The target was a bacterial MoaD/ThiS family protein.

Target sequence: MQVCIPPPLRSYTGGRARVEVVGSTLGAVLDALDARYPGLRFRIVDEQDRIRPHIRFIVREEFAPTLAYPLETGDEVQIICALSGGSSDLNFNHQGTKTPRRQGRFVPWASP

Starting minibinder sequence: DELEEDLEELLRQAELLVKIILKKLRRNADPDDPEARRIFRILYKLKRRVNAMKRIFRDLRRNGAPKEGFERLLRIAESVRGFLFEIIDIVMQ

Co-folded model of the target and the binder:
């Protein structure tokens, strides 16, 4: 199956945006990637095998939320890596998650 | 060129994220919930924004724009992707 490597991780793959590996689960694919590109797995999961907050996996147009997520021959695994865009450093006060600040204060797409 | 390829992929990712989040909400959200309606409005606004950025990208490529134009669009697109990640955290709970 083909794995789409996000730009922040391509230093590990020698600049390759797509890498072919085999694995029956998302976790097995990550192990195969790390065997070929040492250090890549740690950028994606932590020591407790939790997927890092900046990482999402998409398989068959669905989020794959766990390393046990099953994969089939011909699947494409997209790894998306993002920093917290518009995260709060400028105007965020630790108010919590209830406020509708996403509409009134978050304008990362409205502010260049 | 790597910058343009990265930007094109990022815009495709943003479009895909909006599609998947909308699909998730349509399947799981109570349509009478005001919070769900507000999130739908945000997502449709983001969808229009992503489509606009894709058009700007095509225009920049067609006109042979300097690197700075693509870099500015990339920063905006990265910010949109980051915001989509925050929305995913809200709706995937």
């Amino acid at each position: 199956m083909q794995v789409c490597i996000p730009p922040p991780l391509r230093s590990y793959t020698g600049g390759r945006a797509r890498v072919e590996v085999v694995g029956s689960t998302l976790g097995a694919v990550l192990d195969a990637l790390d065997a070929r590109y040492p250090g890549l797995r740690f950028r994606i999961v932590d020591e407790q095998d939790r997927i890092r907050p900046h990482i999402r996996f998409i398989v068959r147009e669905e989020f794959a939320p766990t390393l046990a997520y099953p994969l089939e021959t011909g699947d494409e695994v997209q790894i998306i890596c993002a920093l917290s865009g518009g995260s709060s450093d400028l105007n965020f006060n630790h108010q919590g998650t209830k406020t509708p600040r996403r509409q009134g204060r978050f304008v990362p797409w409205a502010s260049p | 060129d790597e910058l343009e390829e990265d930007l094109e992929e990022l815009l495709r990712q943003a479009e895909l994220l909006v599609k998947i989040i909308l699909k998730k909400l349509r399947r799981n959200a109570d349509p009478d919930d005001p919070e769900a309606r507000r999130i739908f409005r945000i997502l449709y606004k983001l969808k229009r924004r992503v489509n606009a950025m894709k058009r700007i990208f095509r225009d920049l490529r067609r006109n042979g724009a300097p690197k700075e134009g693509f870099e500015r669009l990339l920063r905006i697109a990265e910010s949109v992707r980051g915001f989509l990640f925050e929305i995913i955290d809200i709706v995937m709970q």

All structures and binding effects here were computed rather than measured, and may be mistaken.

## Round 1: K23R+F85Q

K23R+F85Q was predicted to weaken binding greatly, and no reliable complex emerged. Binder Lys23, on helix 1, had formed a salt bridge with target Glu62, while Phe85, on helix 3, had rested against target His54, Ile55, Arg56, Ile80 and Ala82. Arginine preserves the charge, so trading the aromatic ring for a polar amide was the likelier cause, though neither substitution was tested alone.

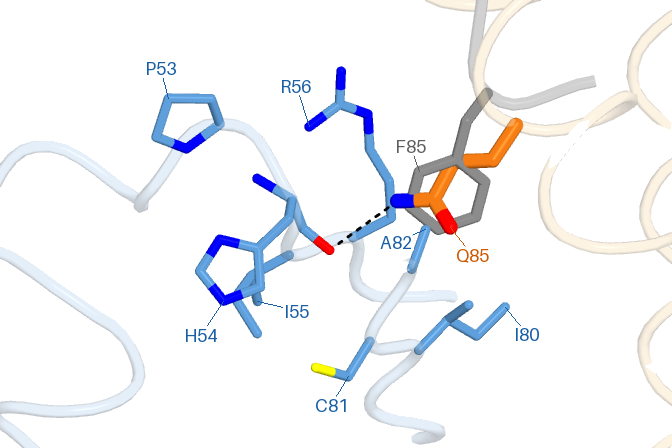
F85Q near target His54, Arg56 and Ile80, with the old side chain gray, the new one orange and target residues blue. In every panel, a dashed line is a polar contact in that particular model; some don't hold up in repeat predictions, and the text doesn't count them.

## Round 2: L17F+R38I

With L17F+R38I, predicted binding was sharply reduced, and the binder could not be placed with confidence. Its Leu17 (helix 1) had contacted target Phe63 and Ile80, whereas Arg38 (helix 2) had only grazed target Gln103. A phenyl ring may have been too bulky for the leucine's space, but the two effects were not separated.

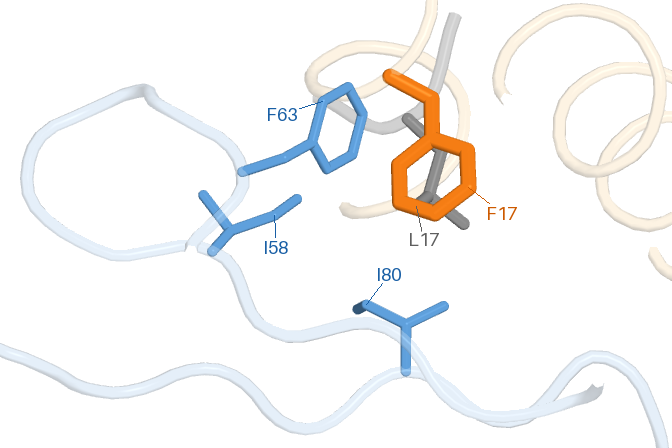
L17F beside target Ile58, Phe63 and Ile80.

## Round 3: Q13F+L17F+L46I+F83L

Q13F+L17F+L46I+F83L was far inferior by the score to the starting design, again with no dependable pose. Binder Gln13 and Leu17 had both leaned on target Ile80, while binder Leu46 and Phe83 had no lasting contacts. Two new rings a helical turn apart could have crowded the interface.

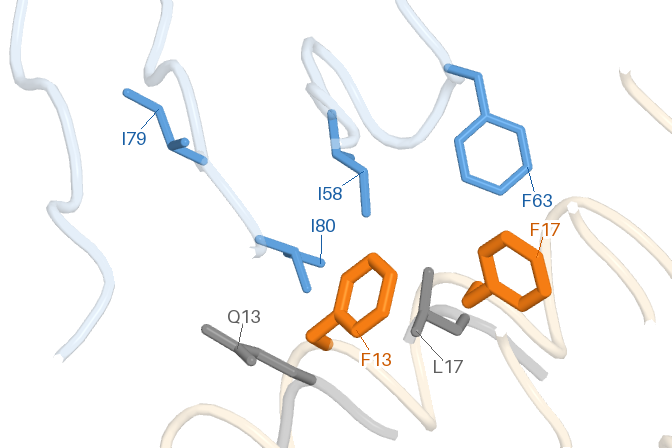
Q13F and L17F with target Ile58, Phe63, Ile79 and Ile80.

## Round 4: S79Y

S79Y caused a large drop in predicted binding, so the starting design remained the best design so far. Binder Ser79, on helix 3, had just brushed target Gly86. Tyrosine may have needed more room than was available, but without a trustworthy model of the variant the cause stayed unclear.

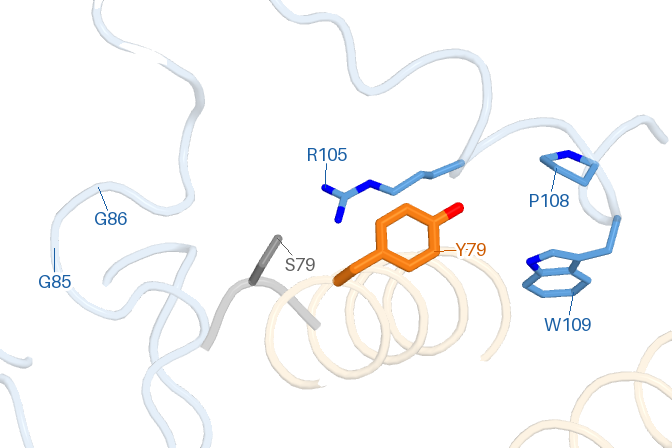
S79Y near target Gly86, Arg105 and Trp109.

## Round 5: I20T

I20T was predicted to strengthen binding and was carried forward. On binder helix 1, Ile20 had lain against target Ile58, Glu61 and Phe63; Thr20 kept Ile58 and Phe63 but met Glu62 in place of Glu61. A smaller side chain bearing both a methyl and a hydroxyl may suit this border between hydrophobic and acidic surface. As the pose moved, binder Leu16 reached target Gln78 and binder Met92 reached target Pro65, while binder Lys23 lost its salt bridge to target Glu62.

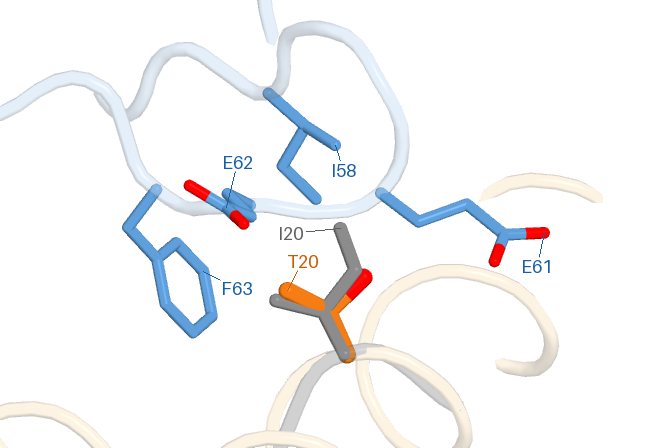
I20T beside target Ile58, Glu61, Glu62 and Phe63.

## Round 6: D6N+Q13S

Adding D6N+Q13S improved predicted binding, and this became the best design so far. On binder helix 1, Asn6 lightly touched target Pro7, where Asp6 had lacked a stable partner, and Ser13 retained the contact Gln13 had made with target Ile80. The pose changed, perhaps because the shorter serine let the helix settle differently.

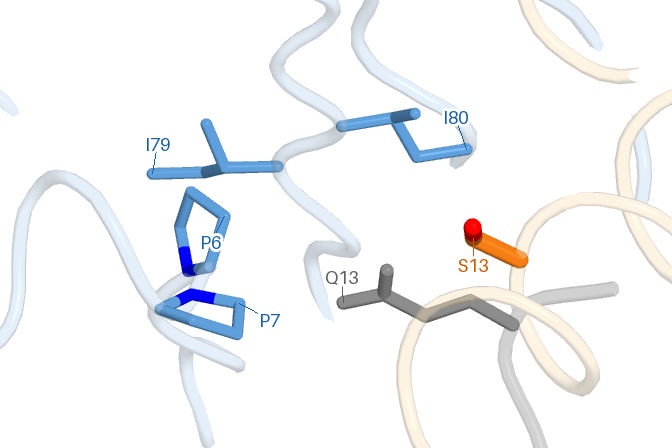
Q13S near target Pro6, Pro7, Ile79 and Ile80.

## Round 7: L17M

L17M was predicted to weaken binding substantially and was dropped. Binder Leu17 had spanned target Phe63 and Ile80, but methionine reached only Ile80. The binder also shifted: its Lys23 lost a salt bridge to target Glu61, its Arg81 left target Ala82, and its Arg12 approached the like-charged target Arg18. These wider changes may have mattered more than the methionine's own contacts.

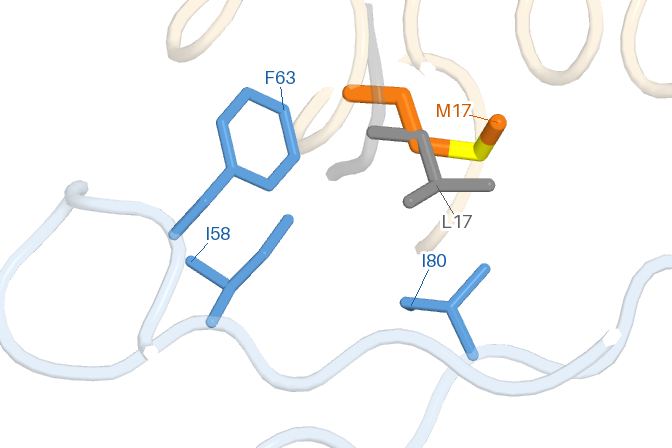
L17M with target Ile58, Phe63 and Ile80.

## Round 8: I88L

After I88L, predicted binding was much reduced. On binder helix 3, leucine contacted target Arg56 and Phe63 just as isoleucine had, but its different branching may have displaced the binder. On helix 1, Glu9, Ser13 and Leu16 lost their packing against target Pro7, Ile80 and Ile58, respectively. New polar links to target Arg10 and Arg18 apparently did not compensate, and Ile88 was retained.

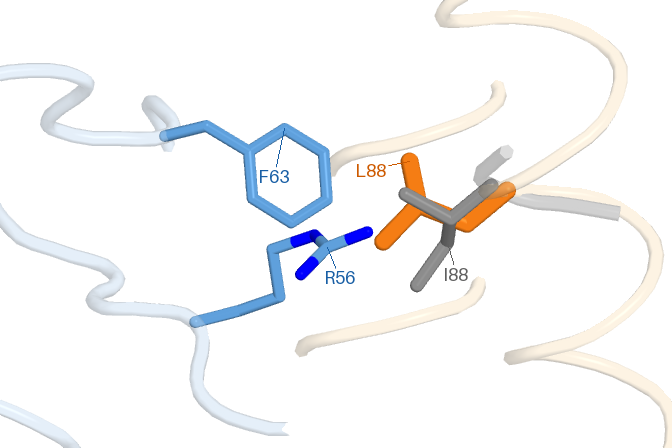
I88L beside target Arg56 and Phe63.

## Round 9: E9F+R49Y

E9F+R49Y was inferior by the score and was set aside. Binder Glu9 had touched target Pro7 and formed a salt bridge with target Arg10; phenylalanine gave up that charge pair and lay along target Cys4 through Pro7. Binder Leu16 and Thr20 both came away from target Ile58, so the added packing at the edge may have cost a better fit at the center. Position 49, on binder helix 2, had no consistent contact before or after.

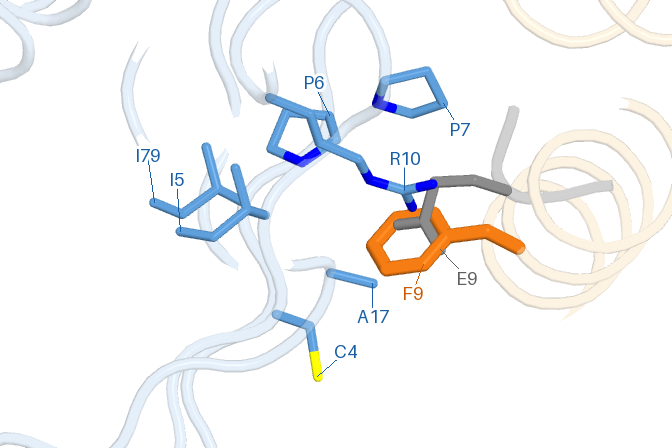
E9F near target Cys4, Ile5, Pro6, Pro7 and Arg10.

## Round 10: R12G+K19P+T20E+E78Y

R12G+K19P+T20E+E78Y was predicted to weaken binding severely and left no credible complex. In the binder, Thr20 had sat against target Ile58, Glu62 and Phe63, while the other three positions made marginal contacts at most. Glycine and proline could have destabilized helix 1, and Glu20 could have been repelled by the target's acidic loop. No single substitution could be blamed.

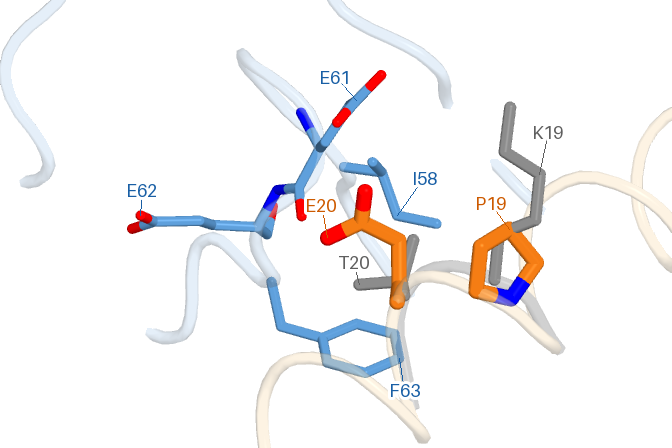
K19P and T20E with target Ile58, Glu61, Glu62 and Phe63.

## Round 11: F83M

F83M left predicted binding essentially unchanged and was not kept. Binder Phe83, on helix 3, had no regular partner, and methionine merely skimmed target Trp109, consistent with a position outside the main interface.

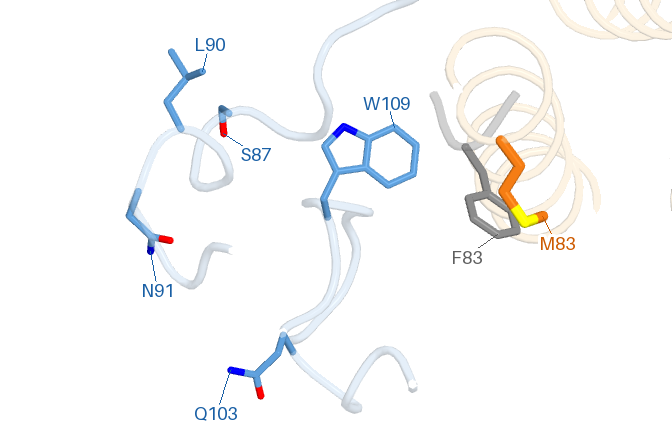
F83M near target Leu90, Gln103 and Trp109.

## Round 12: E78R+S79A

E78R+S79A was about level by the score with the best design so far, which stayed in place. Binder Glu78 had faintly contacted target Ser84, and neither new helix 3 residue engaged the target steadily. Binder Leu46 gained a contact with target Trp109, to no evident benefit.

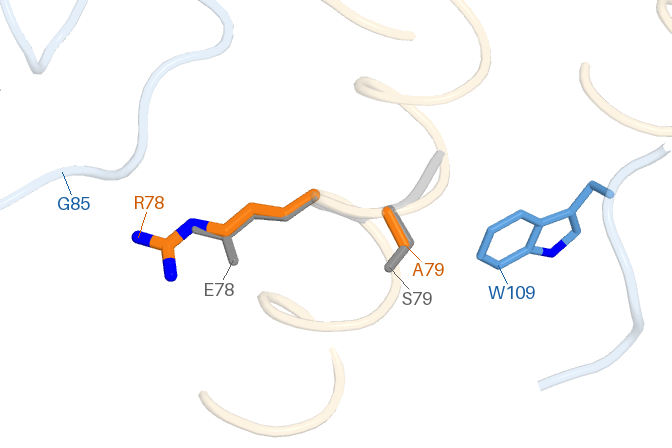
E78R and S79A near target Gly85 and Trp109.

## Round 13: E35V

E35V made little difference to predicted binding and was not adopted. Although the pose moved, neither glutamate nor valine at this site on binder helix 2 held a contact with the target.

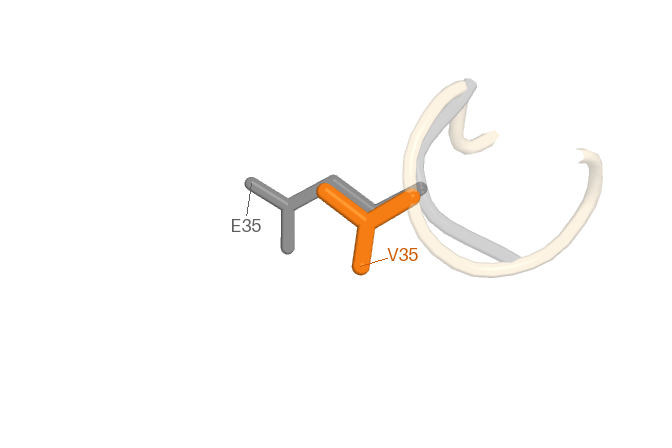
E35V, with no target residue close enough to show.

## Round 14: N6D

With the reversion N6D, predicted binding was roughly unchanged, and the binder kept Asn6. Amide and acid alike only grazed target Pro7. This suggested that Q13S had supplied the gain in round 6.

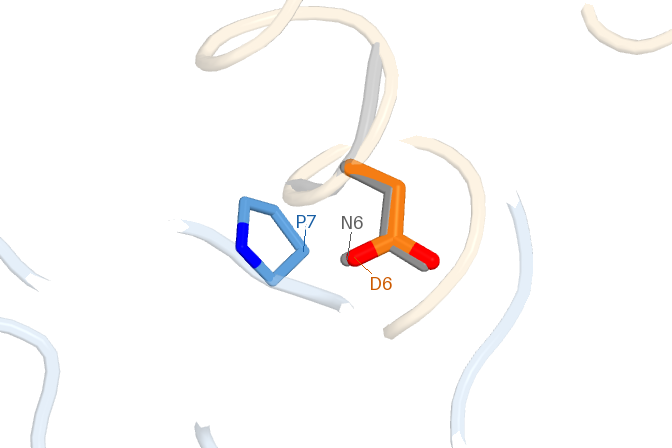
N6D beside target Pro7.

## Round 15: L17M+V18I+I21L+G82A

L17M+V18I+I21L+G82A was superior by the score, and all four substitutions were carried forward. Binder Met17 again touched target Ile80 without reaching Phe63, while binder Leu21 maintained the contact Ile21 had made with Phe63. Binder positions 18 and 82 had no persistent contacts before or after. Unlike in round 7, the pose held, so the accompanying substitutions may have helped accommodate methionine. The contacts did not reveal the source of the gain.

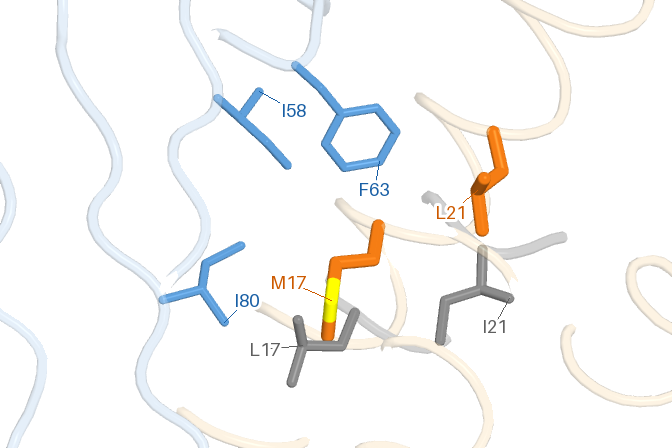
L17M and I21L with target Ile58, Phe63 and Ile80.

## Round 16: E68S

E68S was predicted neither to strengthen nor to weaken binding appreciably, and was left out. The pose shifted, but this position on binder helix 3 had no stable target contact with either side chain.

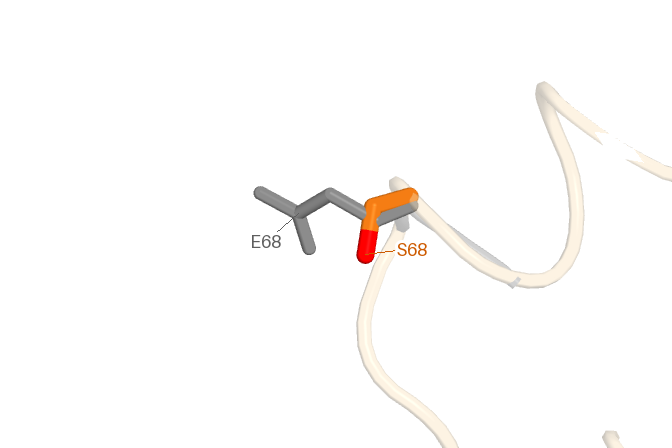
E68S, with no target residue near enough to draw.

## The final design and what the predictions favored

The best design overall came from round 15. It carried D6N+Q13S+L17M+V18I+I20T+I21L+G82A, had a confidently modelled interface, and was far superior by the score to the start.

Final sequence: DELEENLEELLRSAELMIKTLLKKLRRNADPDDPEARRIFRILYKLKRRVNAMKRIFRDLRRNGAPKEGFERLLRIAESVRAFLFEIIDIVMQ

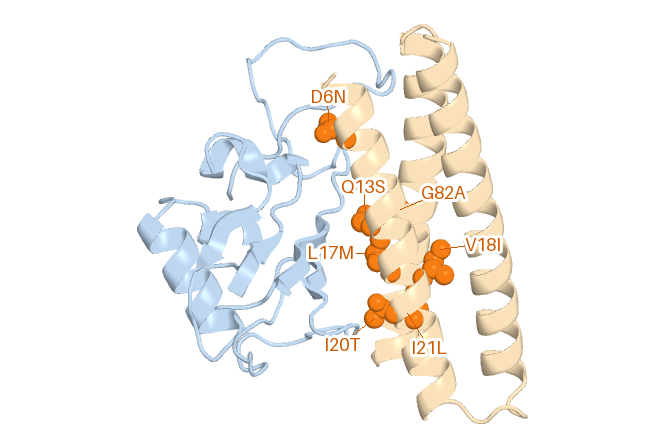
The whole final complex, with the target pale blue, the binder pale orange and side chains that differ from the start as orange spheres.

The predictions favored two binder helices covering the target's hydrophobic Ile58, Phe63 and Ile80. On helix 3, this meant an aromatic Phe85 against target His54 through Arg56, Ile80 and Ala82, a beta-branched Ile88 against target Arg56 and Phe63, and a flexible Met92 against target Phe63 and Pro65. On helix 1, it meant aliphatic side chains at 16, 17 and 21, with a small Ser13 by target Ile80 and a partly polar Thr20 by the acidic loop.

Polar contacts bordered this patch, though none was tested alone. Binder Lys23, Arg27 and Asp89 formed salt bridges with target Glu61, Glu62 and Arg56, respectively, and binder Arg12 and Arg81 hydrogen-bonded to target Gln78 and the Cys81 backbone.

In the binder, the predictions disfavored leucine at 88, tyrosine at 79, and methionine at 17 without its companion substitutions. Combined substitutions also argued, less firmly, against removing the ring at 85, adding rings at 9, 13 or 17, placing an acid at 20, or putting helix breakers in helix 1.